Mutating a nanobody against a YCII-related domain protein

The nanobody covered a patch formed by a helical face, a neighbouring stretch of strand and loop, and the C-terminal tail of its target, a YCII-related domain-containing protein from Sphingobacterium. All structures and binding outcomes here were computed, and none was measured.

Target sequence: MGKVKNANLGKEIVEHGANNASVGESYDENLAKSLGADDYGMKNYFLVVLKTGENKTTDKEFINTGFRGHMDNMGKLVKDGKLVVAGPFGKNTDQFRGIFILQNLKDMEEAKAVVDTDPAVKAGLLGYSIYPWYGSAALPMYLPYSEKISKAKP

Starting nanobody: QVQLVESGGGLVQAGGTLKLSCAASGSIDDIYSMAWYRQAPGKQRELVASIFDFGYERYADSVKGRFTISKDNAENTLYLRMNSLKPEDTAVYYCKAHRIGVGGSLDYWGQGTQVTVSS

Modelled complex:
């Protein structure tokens, strides 16, 4: 780092000088530990791609029951600290319906077990693929704010 | 752009039946869900029923068992069949289309149709 000189007291930062941790209070060790962040502020998740399932029923009650259960199950997984992100895809040619991002799971086997509890999956209305996904450990921090910006509950 | 035109409102006696229609035209391929909302004088606009492109239907508790939402995909028309109407159902009913995954506006509204239920 080059020296910074400025008669205007500009932003010339002398490579001087010791790093001053109090000036750079950007790193929060306690927060990083609480979120399970590695040295890069990251952690492992599972990304689930939900797809149109093989059950092509047109039975209205069956469909409504399955997707009511799907909505309820998402709420449960959020409450249990396992589901961080959920959202539908827009129209596409790959029959992709939405994504989940899951956390606090040991491995792929546990991730599959969690997704298999979804009533719409059990009913064959949805299928899925699951991928290990490396992302910011701060990702779940948006959750307290999401309720504050929603006029209607999910 | 999506255009929504409601029809079928009117004056009806309590206990009666009405069927509302909402014809959709324009860029309708990206519609994820359609819904009926209503607004009575002095009240907030509230969801009555919605239907999603994957077939899921949702109803407000106050209308469950009395109202049925449906969509005719060939005609691109949303319906609301209202049975056992009560004076409390008196409101302007609005059709809404919700799009996702595209640029531009996500929500489109019709101009509304008045439903008045006399006791």
């Amino acid at each position: 780092m080059g020296k910074v000189k400025n008669a205007n007291l500009g932003k010339e930062i002398v490579e001087h000088g010791a790093n001053n941790a109090s000036v750079g209070e950007s790193y929060d060790e306690n927060l990083a530990k609480s979120l399970g962040a590695d040295d890069y502020g990251m952690k492992n998740y599972f990304l689930v791609v939900l797809k149109t399932g093989e059950n092509k029923t047109t039975d209205k009650e069956f469909i409504n029951t399955g997707f009511r259960g799907h909505m309820d199950n998402m709420g449960k997984l959020v409450k249990d600290g396992k589901l961080v992100v959920a959202g539908p895809f827009g129209k596409n040619t790959d029959q992709f319906r939405g994504i989940f991002i899951l956390q606090n799971l040991k491995d792929m086997e546990e991730a599959k077990a969690v997704v298999d509890t979804d009533p719409a999956v059990k009913a064959g209305l949805l299928g899925y693929s699951i991928y290990p996904w490396y992302g910011s450990a701060a990702l779940p921090m948006y959750l307290p704010y999401s309720e504050k910006i929603s006029k209607a509950k999910p | 752009q999506v255009q929504l035109v409601e029809s079928g409102g009117g004056l009806v006696q309590a206990g009666g039946t009405l069927k509302l229609s909402c014809a959709a035209s324009g860029s309708i391929d990206d519609i994820y869900s359609m819904a009926w909302y209503r607004q009575a004088p002095g009240k907030q606009r509230e969801l009555v029923a919605s239907i999603f492109d994957f077939g899921y239907e949702r109803y407000a508790d106050s209308v469950k068992g009395r109202f049925t939402i449906s969509k005719d995909n060939a005609e691109n028309t949303l319906y609301l069949r209202m049975n056992s109407l009560k004076p409390e159902d008196t409101a302007v009913y609005y059709c809404k289309a919700h799009r996702i995954g595209v640029g531009g506006s996500l929500d489109y509204w019709g101009q509304g149709t008045q439903v008045t239920v006399s006791s």

Numbering is sequential along each chain and follows no antibody scheme. At the start, CDR2 lay against the helical face: binder F54 touched target F67 and R97, binder Y56 covered target F67, R68 and M71, and binder E57 met target K60 and N64. Binder Y32 in CDR1 and I100 in CDR3 both rested on target P88, with I100 also reaching target G90. Each design was built on the best so far, the incumbent, and compared with it.

1. I31F+F54E+I100L in the binder greatly weakened predicted binding. The complex could no longer be placed with confidence, so there were no new contacts to read. Binder I31 had made no steady contact, but F54E put a charge where a ring had lain against target F67. That was a plausible cause, though I100L also altered a contact residue.

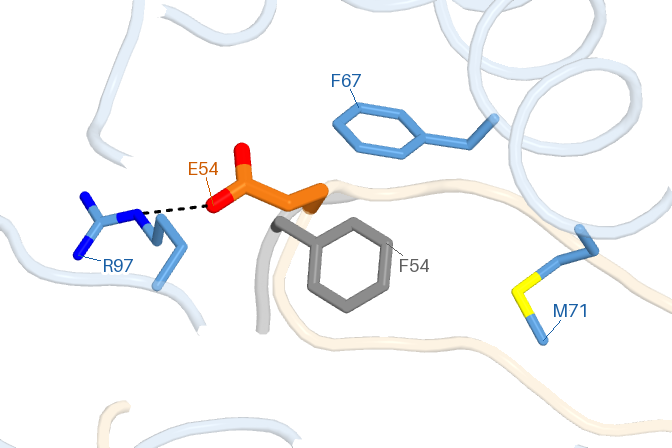
F54E beside target F67, M71 and R97, with the old side chain gray, the new one orange and target residues blue. Only one of the repeated predictions is pictured each time, with dashes for its possible hydrogen bonds; some don't hold up in repeat predictions, and the text doesn't count them.

2. With Y32H+F54V+G101L installed, the nanobody was predicted to be a far inferior binder, without a reliable pose. The rings facing target P88 and F67 gave way to a smaller, polar histidine and a short valine, while leucine replaced a CDR3 glycine that had grazed target G90. Lost packing or crowding could each have contributed.

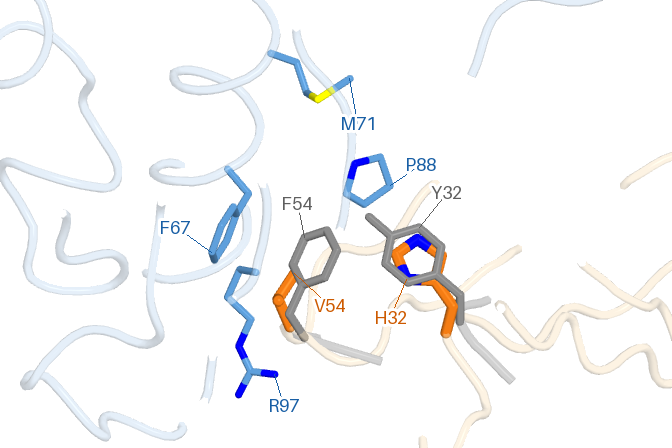
F54V and Y32H with target F67, M71, P88 and R97.

3. Introduced into the binder, D29N+Y56R+E57K gave a severely compromised predicted affinity. No dependable pose emerged. Binder D29 had only brushed target K91, but the other two mutations brought positive charges to positions facing target R68 and K60, one at the expense of a salt bridge. Repulsion was a reasonable suspect.

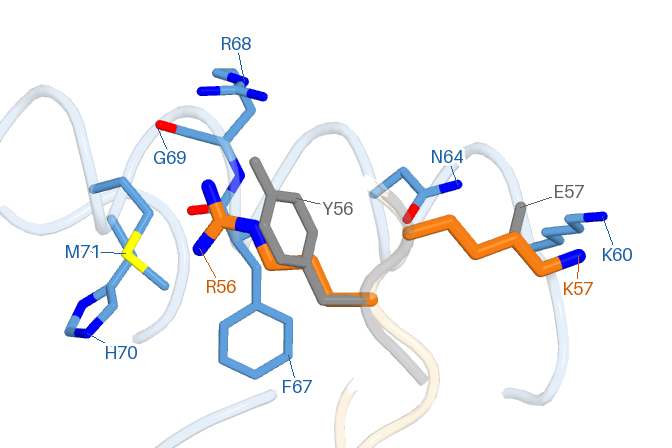
Y56R and E57K, overlaid on the earlier pose, near target K60, N64, F67, R68 and M71.

4. In the E57W+H98F variant, predicted recognition of the target improved, and this became the incumbent. Binder W57 gave up the salt bridge to target K60 but lay across K60, E61 and N64, keeping the backbone hydrogen bond to N64 and adding one to R68. A broad indole can cover the aliphatic stems of such polar residues. In CDR3, F98 reached target P154, where histidine had made no steady contact, while binder F54 lost touch with target R97. Either new ring could have supplied the gain.

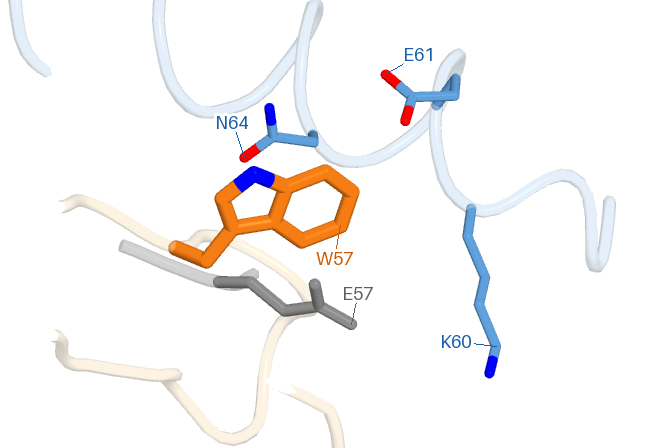
E57W against target K60, E61 and N64.

5. The Y32F+G55L variant was predicted to be highly detrimental to binding, and its placement was uncertain. Y32F removed only a hydroxyl from the ring on target P88. Binder G55 had sat just off target I63 and N64, so leucine may have crowded the helix or strained CDR2, although the two mutations could not be separated.

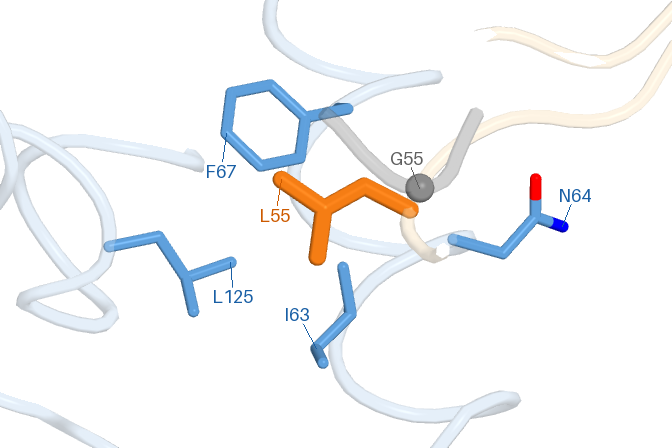
G55L, overlaid on the earlier pose, near target I63, N64, F67 and L125.

6. F52W+F54S+G55L sharply reduced the nanobody's predicted binding. Again no credible pose was found. Three CDR2 positions changed together: a larger ring near target P154, a small polar serine in place of the ring on target F67, and leucine for glycine once more.

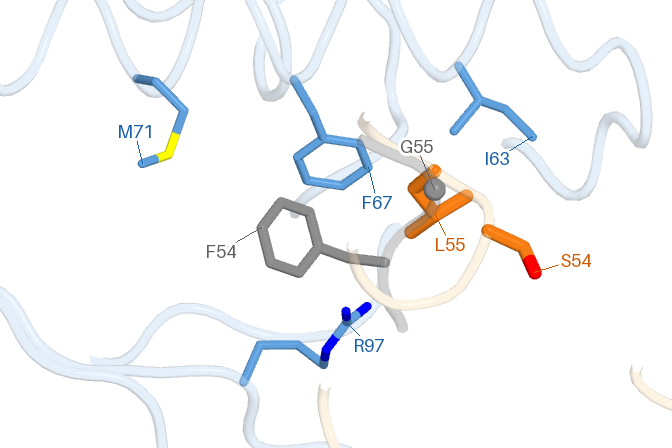
F54S and G55L, overlaid on the earlier pose, with target I63, F67, M71 and R97.

7. Carrying F52V+I100L, the nanobody was expected to bind much less well. This time the contacts could be read: binder V52 lost the phenylalanine's light touch on target P154, while L100 still sat on target P88 and G90. So little change did not explain so large a drop. The ring at 52 may have supported its own loop, or leucine may have fitted less snugly than isoleucine.

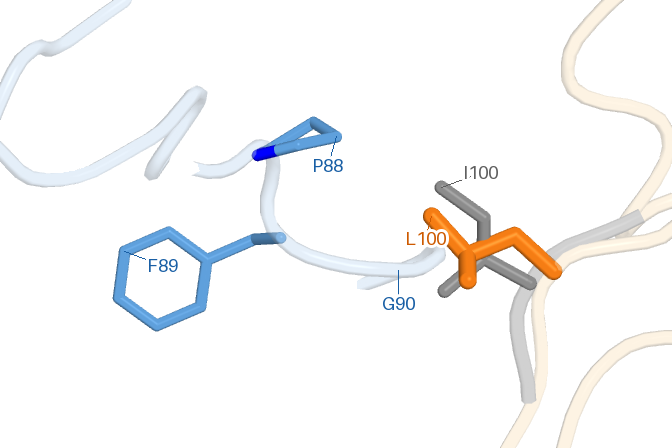
I100L beside target P88, F89 and G90.

8. Together, F52M+F54M+R58Y left the predicted affinity badly compromised. The pose was unresolved. Flexible methionines replaced the rings near target P154 and F67, and tyrosine replaced an arginine at the edge of target K153 and P154. Hydrophobicity alone was apparently not enough to hold this arrangement.

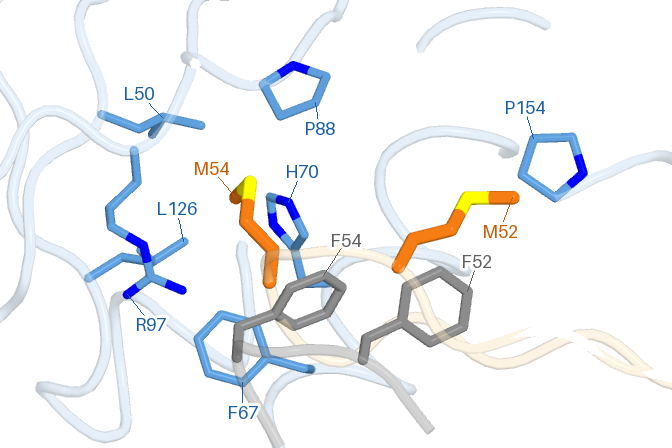
F54M and F52M among target residues including F67, P88, R97 and P154.

9. In the F54L+F98G variant, modelled recognition was far poorer than in the incumbent. It had no trustworthy pose. Leucine offered target F67 no aromatic partner, and glycine removed the side chain that had covered target P154, so two separate supports may have gone at once.

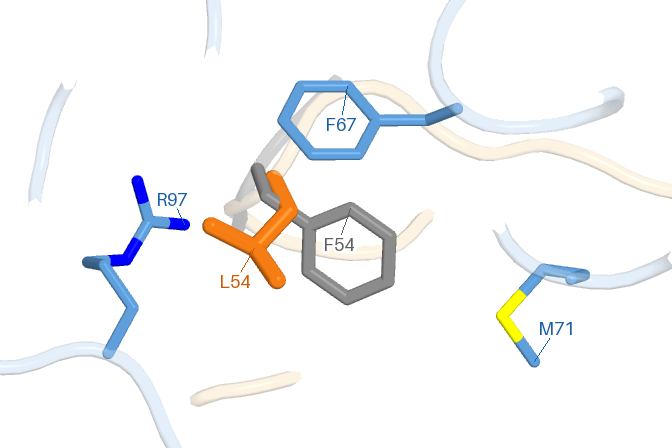
F54L, overlaid on the earlier pose, with target F67, M71 and R97.

10. For F52Y+R99E, the computed verdict on binding was beneficial, and the design became the incumbent. Binder F52 had only skimmed target P154, whereas tyrosine kept the ring and added a hydroxyl, forming a hydrogen bond to that residue's backbone. This was the visible explanation. Binder position 99 made no steady contact before or after, but its charge reversal might have helped near a lysine-rich surface.

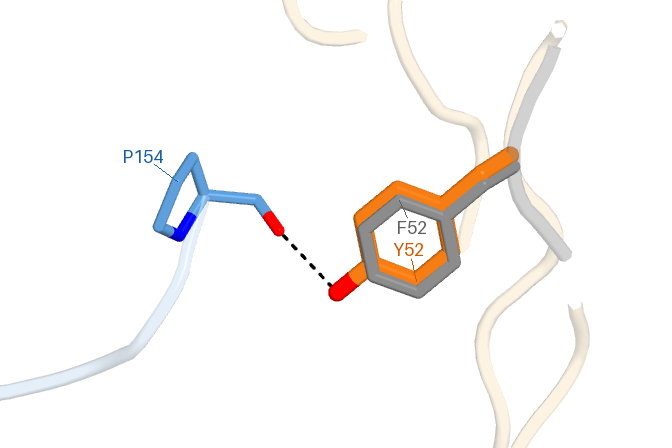
F52Y next to target P154.

11. I31F+R58I+G104S in the binder strengthened predicted binding, and all three mutations were carried forward. In the incumbent, binder R58 had pressed against target K153, putting two positive charges close together; isoleucine withdrew from that contact and presumably relieved the repulsion. Binder positions 31 and 104 had no steady target contact in either form. Elsewhere, binder D30 gained a salt bridge to target K91 and binder Y32 extended onto target P154, suggesting a small resettling that no single mutation could be credited with.

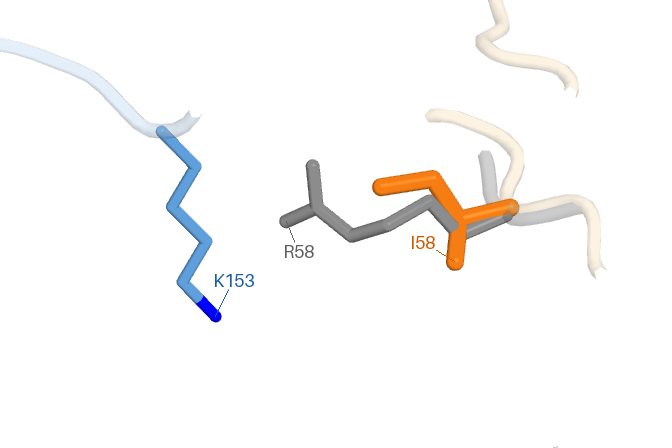
R58I near target K153.

12. With Y32F+W57E in place, the nanobody was predicted to prove a much worse binder. The restored glutamate recovered its salt bridge to target K60 and kept the backbone hydrogen bond to N64, but lost tryptophan's packing across K60, E61 and N64. Binder F32 stayed on target P88 and let go of P154. A new salt bridge from binder D53 to target R97 did not compensate.

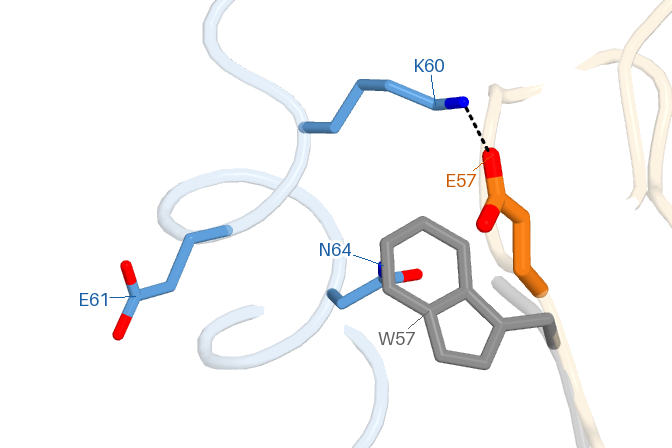
W57E facing target K60, E61 and N64.

13. Introduced into the incumbent, W57E+S104G gave a lower predicted affinity. Glutamate made the same exchange of packing for a salt bridge to target K60, and binder Y32 slipped off target P154 although it was unmutated. Since binder position 104 had no steady contact either way, the two reversions at 57 suggested that covering this part of the helix was worth more than pairing with its charge. The milder loss here also hinted that Y32F had carried a cost of its own.

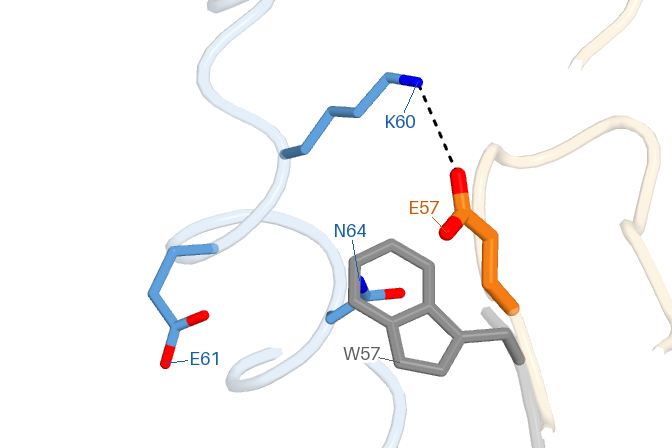
W57E alongside target K60, E61 and N64.

14. In the G55R+W57F variant, predicted recognition fell far below the incumbent's. Binder R55 gained packing on target I63. The smaller ring of F57 retained target N64 and the backbone hydrogen bond, but no longer reached K60 or E61. Aromatic character alone seemed insufficient at 57, though losing the glycine may also have hurt.

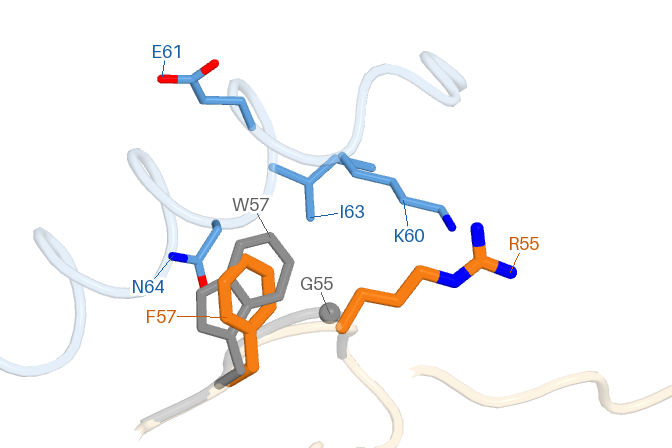
W57F and G55R with target K60, E61, I63 and N64.

15. The Y32W+Y56N variant was computed to be strongly detrimental to binding. Binder W32 kept both target prolines, P88 and P154, but the short, polar N56 held only target F67 and left R68 and M71 uncovered. The hydrogen bond from binder Y52 to target P154 also disappeared. Lost helix coverage was the likeliest cause, perhaps compounded by the bulkier ring at 32.

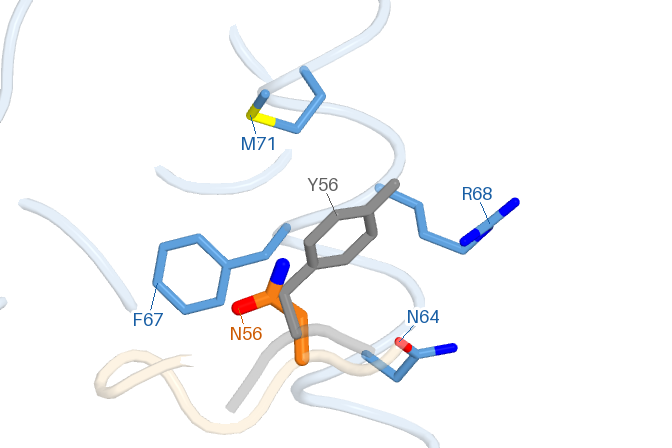
Y56N against target N64, F67, R68 and M71.

16. G55S+Y56M weakened the nanobody's predicted binding. Binder M56 still spanned target F67, R68 and M71, and S55 gained packing on target I63, so the contacts did not account for the loss. A flat ring may have fitted better than a flexible chain, or CDR2 may have needed glycine's backbone freedom.

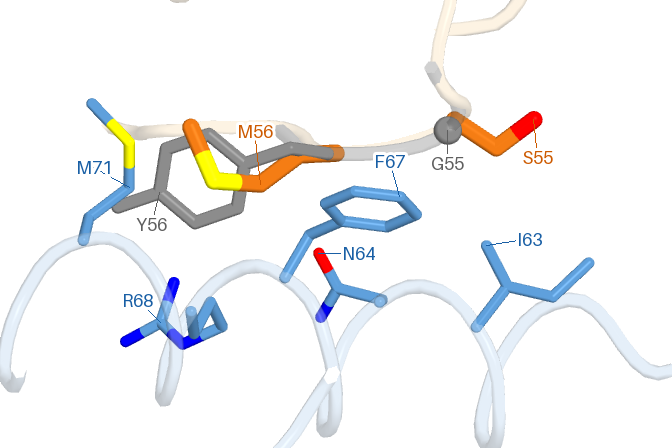
G55S and Y56M beside target I63, N64, F67, R68 and M71.

17. With Y52R+F54M+I100V installed, the nanobody was expected to be a far weaker binder. Binder R52 lost the hydrogen bond to target P154 and only grazed M71, K153 and P154, bringing positive charge back near that lysine. Binder M54 touched target F67 and R97, while the shorter V100 kept target G90 but traded P88 for F89. The lost bond and the lost proline contact were both plausible costs.

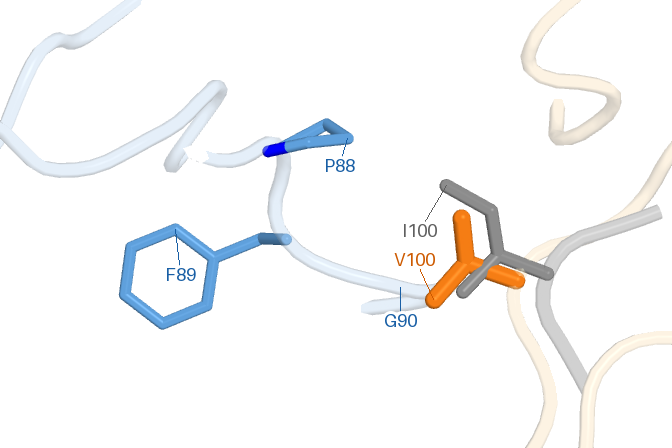
I100V with target P88, F89 and G90.

The best design overall was number 11, carrying I31F+F52Y+E57W+R58I+H98F+R99E+G104S relative to the start. It was predicted to bind far better than the starting nanobody, with a confidently modelled interface.

Final nanobody: QVQLVESGGGLVQAGGTLKLSCAASGSIDDFYSMAWYRQAPGKQRELVASIYDFGYWIYADSVKGRFTISKDNAENTLYLRMNSLKPEDTAVYYCKAFEIGVGSSLDYWGQGTQVTVSS

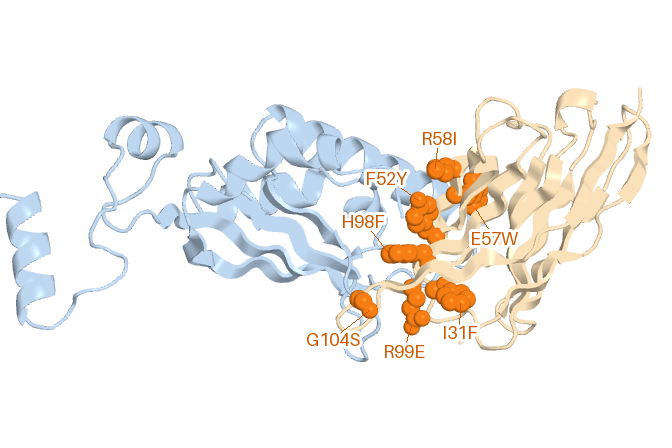
The final complex, with the target pale blue, the binder pale orange and side chains that differ from the start as orange spheres.

On the target's helical face, the predictions favored broad aromatic side chains from CDR2: F54 on target F67, Y56 across target F67, R68 and M71, and W57 over target K60, E61 and N64. Around the two prolines they favored binder Y32 touching both, I100 on target P88 and G90, F98 on target P154, and Y52 hydrogen-bonded to the P154 backbone. Binder D30 supplied a salt bridge to target K91.

They disfavored shrinking those rings, replacing binder G55 even where that added contact, and placing positive charge near target K60, R68 or K153. Because every design changed several residues, these preferences were inferred from combinations, with the most direct support for tryptophan over glutamate at binder position 57.